Client: The target is ribosome-recycling factor from Micrococcaceae: MIQEVLGETRSAMERTIEAAQEDFATVRTGRANPGLYAKVMVEYYGSFTPLQQLASFQVPDARTILINPYDASSIRAIEKALSDSEIGANPSNDGRQIRITMPELTEERRNEYVKLVRTKAEEHKVALRNHRRKGNDMLKELEEDGGVGEDDVKRGENELNQMVREFGEQVDEMTKNKEAELLEI

The starting minibinder is: LEEYAEALKEFLEENVKDEEIRGVHIRHAESILEAAKNGAPLEQLEKMASSMAILLRKIAGLTEDQMKVFEEKLKAFEEEIKKYVASQ

A model of the two together, with the target as the first chain:
């Protein structure tokens, strides 16, 4: 059962990394990112449809997104959905396309987001350590039952420690990359 | 044989709340099935099954009724393993 504990713990740590990636993706960088808007739900013929299915996106410069509806009759519904969204879009509609211009992040706002990224990073690293603790607890119970040798348990514990270091370094790298994006002019 | 391993995995999915405890035991049920298919001795397969039940009882926080149901399903799996081994 040692290998099953190690395999499950690795899978749990991999899921923690996936959650951290998603967390960091939600932190706004001040750059035009059509991915943030592609998921906005638009009321289209009585049902809510992701904007990605109703329009094409262009990024003509670092802070501008152009949204070109496939169906011209949907442009007002798209504009309304963007205006009402929690993303804080302020769309401009010229009758054929919608333009979103990203406001510059103030230095104060950037520093707030850096603190947020660091807080999220620590939370995920705590989750990694919790996965190691659960794995170690299971290995200890297996040793007490006499089903496995002390040397095999110690080897498994060392592998769990290596996993925490490996995945912790991934969180640190993601944090560093996100901080660089936030501080970029 | 695989049907009996699936019955164990279904029980674990429905009754073990901790995802990691659940996953370890699901993986171990699959390991028993694979070991049987690879010609492991019956005594080894029975020991693996016993170790699974002992650990689950200690750490999963199951009620006595839940653990009784698991042990009934595990016994059915072990009986099917015996039939499989005898046919080899």
């Amino acid at each position: 059962m040692i290998q099953e504990v190690l395999g499950e713990t690795r899978s749990a740590m991999e899921r923690t990394i996936e959650a951290a990636q998603e967390d960091f993706a939600t932190v706004r960088t001040g750059r035009a990112n059509p991915g943030l808007y592609a998921k906005v739900m638009v009321e289209y013929y009585g049902s809510f449809t992701p904007l990605q299915q109703l329009a094409s996106f262009q990024v003509p410069d670092a802070r501008t997104i152009l949204i070109n509806p496939y169906d011209a009759s949907s442009i007002r519904a798209i504009e309304k959905a963007l205006s009402d969204s929690e993303i804080g879009a302020n769309p401009s509609n010229d009758g054929r396309q919608i333009r979103i211009t990203m406001p510059e992040l103030t230095e104060e706002r950037r520093n707030e987001y850096v603190k947020l990224v660091r807080t999220k990073a620590e939370e995920h690293k705590v989750a990694l350590r919790n996965h190691r603790r659960k794995g170690n607890d299971m290995l200890k119970e297996l040793e007490e039952d006499g089903g496995v040798g002390e040397d095999d348990v110690k080897r498994g514990e060392n592998e769990l420690n290596q996993m925490v270091r490996e995945f912790g370094e991934q969180v640190d790298e993601m944090t560093k990359n996100k901080e660089a994006e936030l501080l970029e002019i | 044989l695989e049907e009996y391993a699936e019955a164990l995995k279904e029980f674990l999915e429905e009754n073990v709340k901790d995802e990691e405890i659940r996953g370890v035991h699901i993986r171990h049920a699959e390991s028993i099935l694979e070991a049987a298919k690879n010609g492991a001795p019956l005594e080894q397969l029975e020991k693996m099954a016993s170790s699974m039940a002992i650990l689950l009882r200690k750490i999963a926080g199951l009620t006595e009724d839940q653990m009784k149901v698991f042990e009934e399903k595990l016994k059915a799996f072990e009986e099917e393993i015996k039939k499989y081994v005898a046919s080899q």

Where do they meet?

Consultant: Binder helices 2 and 3 lie against two helical stretches of the target. There, hydrophobic M1, V5, M138 and L142 sit among charged E4, E8, R15, K134, E141 and D145. Every structure and binding effect here is predicted, and none is measured.

Client: What do the swaps E20M and L55Q do?

Consultant: They are predicted to weaken binding. In helix 2, methionine reaches target M138 but gives up glutamate's hydrogen bond to H131 and salt bridge to K134. In helix 3, glutamine loses leucine's contacts with target E141 and L142. Either could be costly. The start remains the parent sequence, the best design so far.

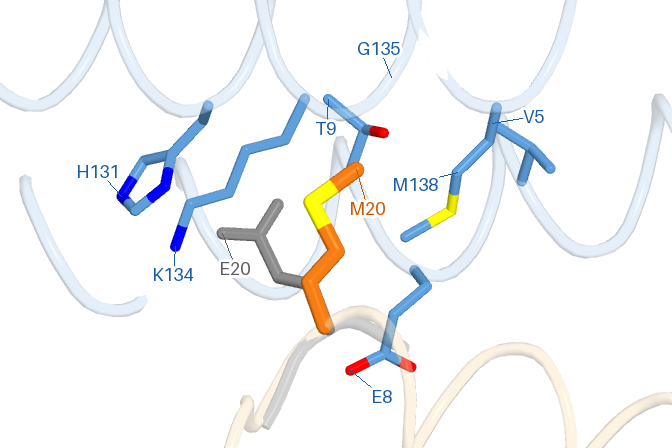
E20M near target H131, K134 and M138, with the old side chain gray, the new one orange and target residues blue. Dashes in these pictures mark polar contacts in a single prediction; the text goes by what most predictions agree on, which may be fewer bonds.

Client: How about D18T, V24I and R27N?

Consultant: That is a large predicted loss, with no reliable placement on the target. Previously, loop residue D18 paired with target K134, V24 nestled against target V5 and M138, and R27 bonded to target G7, E8 and S11. A short, neutral asparagine probably cannot replace that arginine, though no swap is isolated.

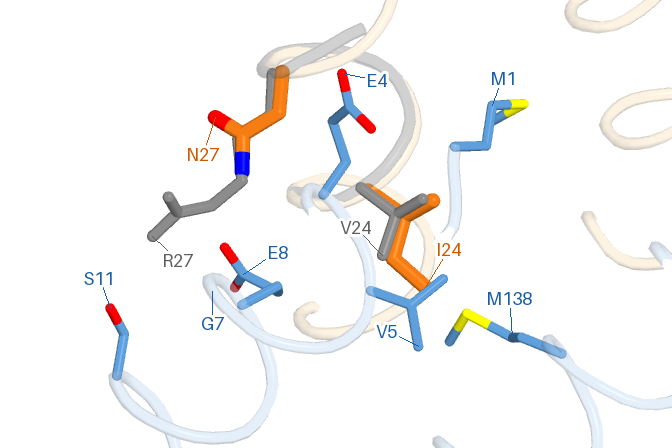
V24I and R27N overlaid on the parent sequence's pose, near target V5, E8, S11 and M138.

Client: And D18W, V24M and H28E?

Consultant: Predicted binding is greatly reduced, and the new contacts are uncertain. H28 lay against target M1 and E4, so glutamate there might be repelled by E4. The larger side chains at 18 and 24 could also interfere.

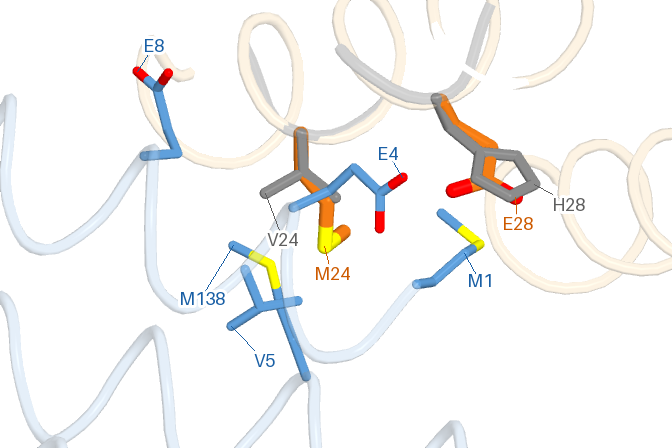
V24M and H28E overlaid on the parent sequence's pose, near target M1, E4 and M138.

Client: What happens with A5V, I21V and S31A?

Consultant: They are predicted to weaken binding sharply, leaving no dependable arrangement. A5, in helix 1, had no lasting contact, and I21 only grazed target M138. Alanine removes the S31 hydroxyl that bonded to target E4, which may contribute but hardly explains so large an effect.

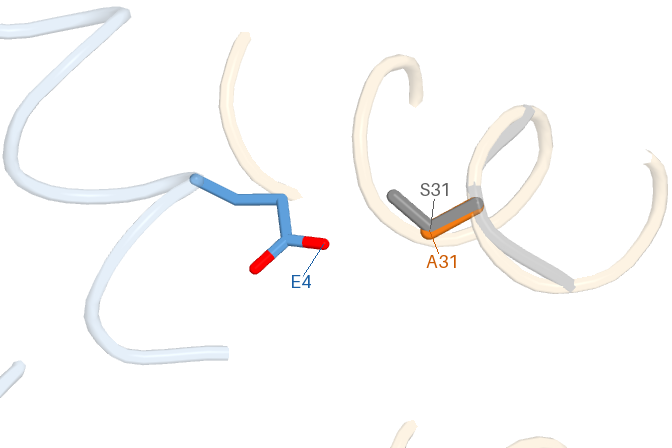
S31A overlaid on the parent sequence's pose, beside target E4.

Client: What about E20Y, H25I and H28F, all in helix 2?

Consultant: This variant is a predicted gain and becomes the parent sequence. Y20 trades the bonds to target H131 and K134 for contact with M138 and hydrogen bonds to T9 and the G135 backbone. F28 keeps target M1 and E4 and adds L142, while I25 loses histidine's contact with M1. Binder K47 now meets target M1 and G147. The aromatic rings plausibly cover the hydrophobic patch better, but the gain belongs to the set.

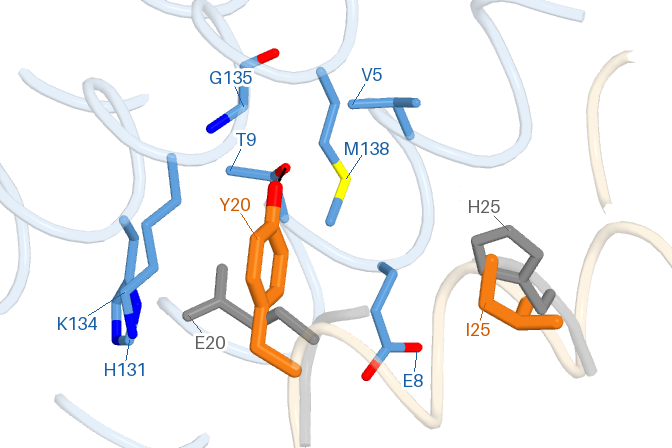
E20Y and H25I with target T9, K134, G135 and M138.

Client: And A7P with I59R?

Consultant: Predicted binding is improved, so both swaps enter the parent sequence. In helix 3, R59 keeps isoleucine's contact with target M138 and adds a salt bridge to D137, although binder D18 loses its bridge to target K134. Arginine's long stem and charged tip seem suited to this border of nonpolar and acidic surface. Position 7 has no steady contact either way, so I59R is the likelier cause.

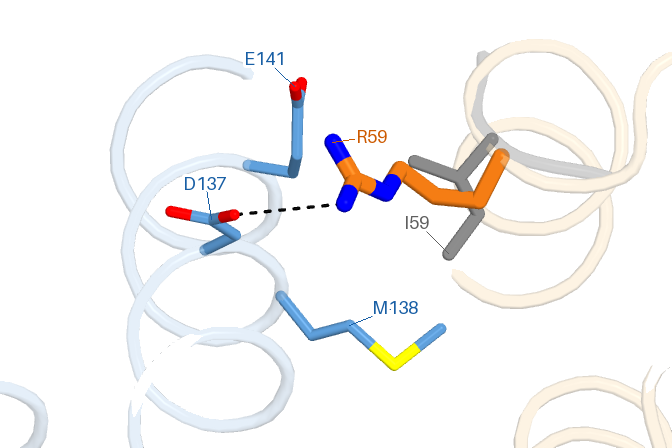
I59R beside target D137, M138 and E141.

Client: How do D18W, F28I and S51A fare?

Consultant: They bring a predicted loss. W18 makes no lasting contact where aspartate brushed target K134, and A51 rests on target M1, which serine only skimmed. I28 no longer reaches target L142, and binder K47 loses target M1. The missing ring at 28 is a plausible cause.

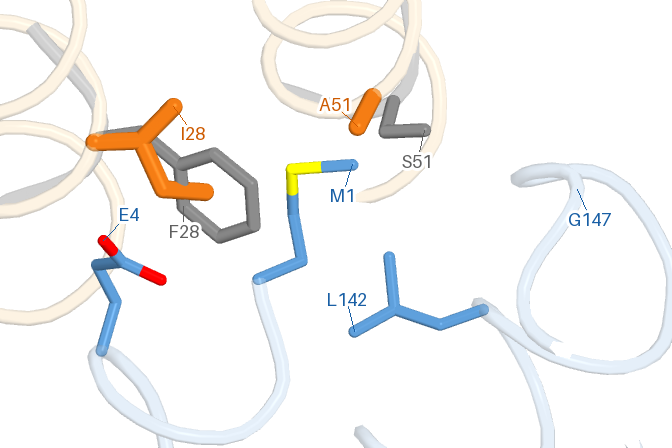
F28I and S51A near target M1, E4 and L142.

Client: What follows from V24A and I54S?

Consultant: Predicted binding is much reduced. A24 loses target V5, and S54 hydrogen-bonds to target D145 where isoleucine leaned on it. Binder F28 shifts from target L142 toward V5 and M138, and K47 loses its contacts. Shrinking these side chains may loosen the fit more than a hydrogen bond can repay.

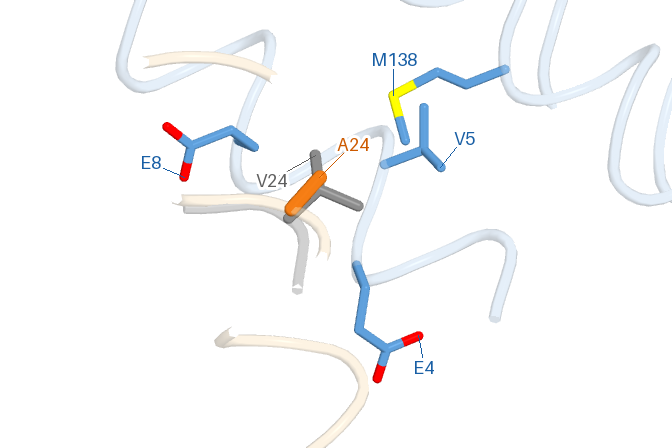
V24A among target V5, E8 and M138.

Client: And G23H with L55R?

Consultant: The pair is predicted to weaken binding. H23 hydrogen-bonds to target E8, which glycine hardly reached, and R55 forms salt bridges with target E141 and D145 while keeping M138 and L142. However, binder V24, F28 and K47 lose target V5, L142 and M1, respectively. The added polar bonds may come at the expense of hydrophobic fit.

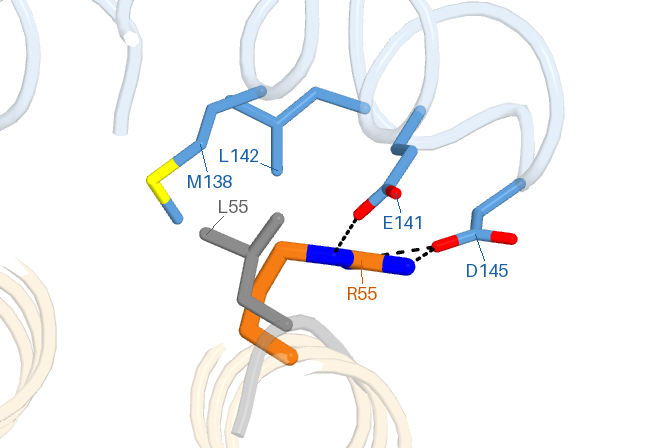
L55R with target M138, E141, L142 and D145.

Client: What of K47F, K58A and R59K in helix 3?

Consultant: The predicted loss is large, and no trustworthy complex emerges. Alanine cannot keep K58's salt bridges to target E141 and D145, a likely cost. K47's contacts with target M1 and G147, and R59's bridge to target D137, may suffer too.

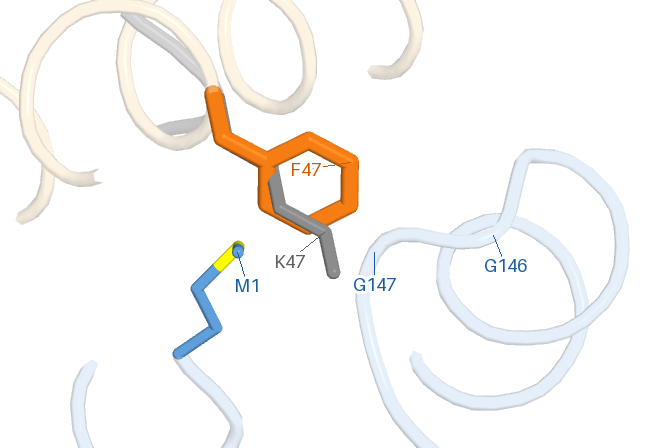
K47F overlaid on the parent sequence's pose, near target M1, G146 and G147.

Client: How about Y20H, R27K and S31Y?

Consultant: Predicted binding is reduced. H20 still hydrogen-bonds to target T9, but K27 lacks arginine's bonds to target G7, E8 and S11. Y31 touches target M1 and E4 without serine's hydrogen bond. Lysine's amine probably cannot reproduce the network of arginine's broad tip.

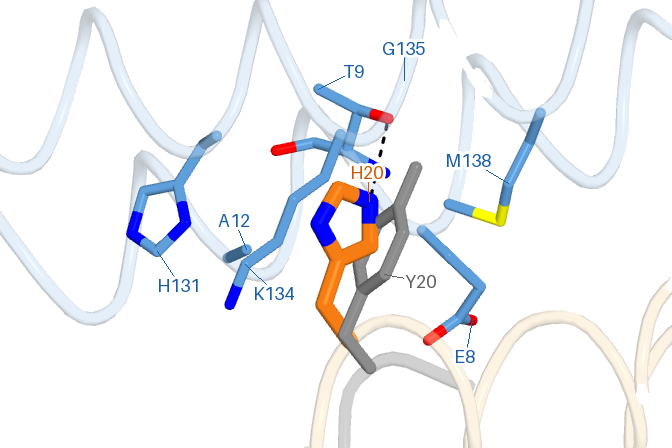
Y20H near target T9, A12, H131 and M138.

Client: What if Y20E and F28H restore those starting residues?

Consultant: That is predicted to weaken binding greatly. E20 regains its bonds to target H131 and K134 but leaves T9 and M138. H28 hydrogen-bonds to target E4 but loses L142, and binder K47 disengages. Less hydrophobic coverage is a reasonable explanation.

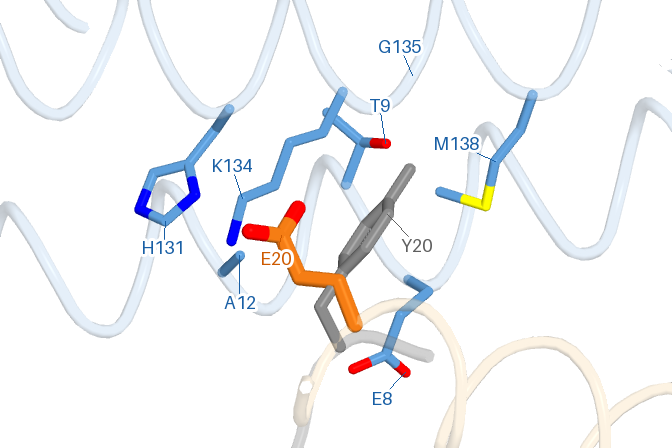
Y20E with target T9, H131, K134 and M138.

Client: And Y20V, L55V and R59Y?

Consultant: This variant shows a large predicted loss. V20 only skims the surface tyrosine covered, while V55 keeps leucine's partners. Y59 replaces the salt bridge to target D137 with a hydrogen bond to its backbone. Shorter reach at 20 and lost charge at 59 may both matter.

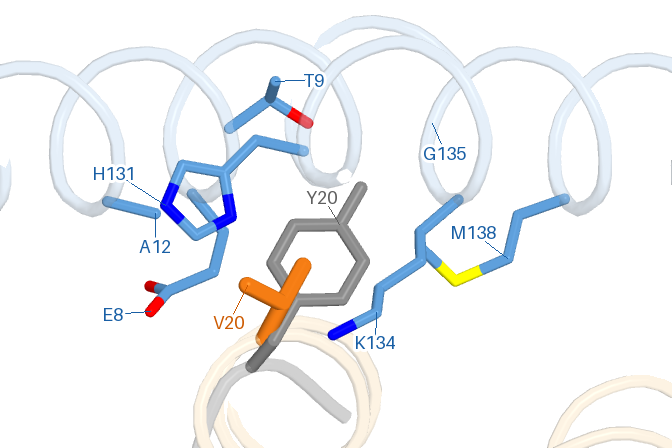
Y20V near target E8, A12, K134 and M138.

Client: What does Y20E do alongside S51A?

Consultant: Predicted binding is essentially unchanged, and the parent sequence stays. E20 again exchanges target T9 and M138 for bonds to H131 and K134, binder D18 regains its salt bridge, and A51 settles against target M1. This suggests that F28H drove much of the loss when paired with Y20E, although S51A could be compensating here.

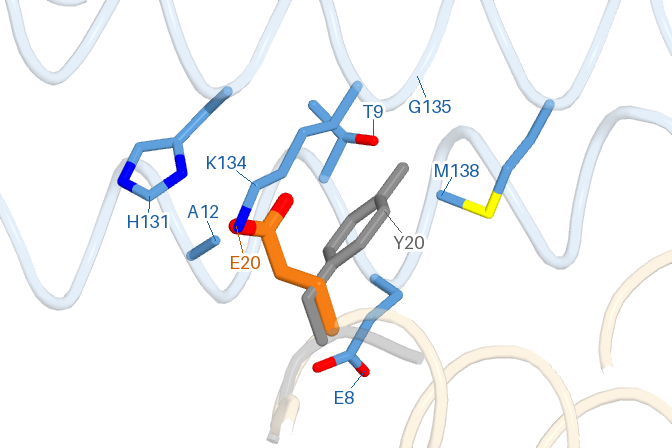
Y20E beside target A12, H131 and K134.

Client: And R27K, S31Y and S51N?

Consultant: Predicted binding is sharply reduced. K27 keeps a salt bridge to target E8 but loses the hydrogen bonds to G7 and S11. Y31 loses serine's bond to target E4, and both it and N51 touch target M1, possibly crowding it. Binder K47 loses its contacts, and E19 loses its bridge to target R15.

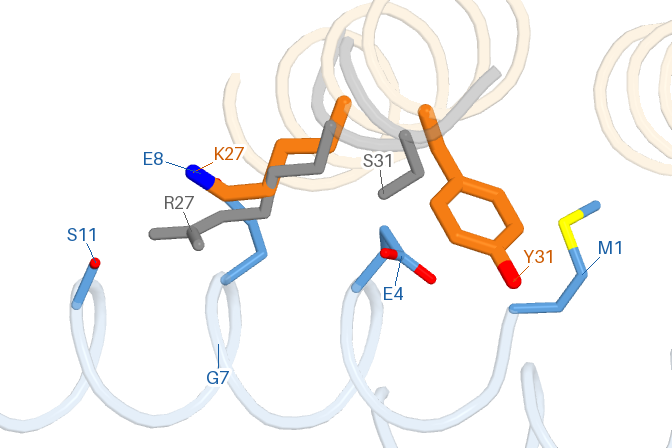
R27K and S31Y with target M1, E4, G7, E8 and S11.

Client: Which design comes out best overall?

Consultant: The one carrying A7P, E20Y, H25I, H28F and I59R, with a confidently modelled interface and a large predicted gain over the start: LEEYAEPLKEFLEENVKDEYIRGVIIRFAESILEAAKNGAPLEQLEKMASSMAILLRKRAGLTEDQMKVFEEKLKAFEEEIKKYVASQ

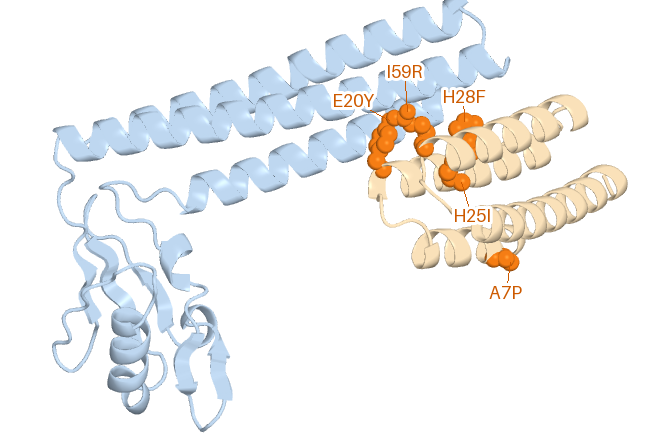
The final complex, with the target pale blue, the binder pale orange and side chains that differ from the start as orange spheres.

Client: So what does this target want from a binder?

Consultant: The predictions favor a hydrophobic center, with binder V24, F28 and L55 covering target M1, V5, M138 and L142. At binder position 20, tyrosine extends that coverage, though glutamate appears workable alongside F28 and A51.

Around the center, they favor complementary polar groups: R27 for target G7, E8 and S11, a small hydroxyl at 31 for target E4, E19 for target R15, and positive K58 and R59 for target D137, E141 and D145.

They argue against shrinking V24 or I54, replacing F28 or R27, making L55 polar, putting a bulky ring at 31, or removing the charge at 58 or 59. Each preference is an inference, because the swaps come in groups. Overall, extra polar bonds seem a poor trade when they disturb the hydrophobic fit.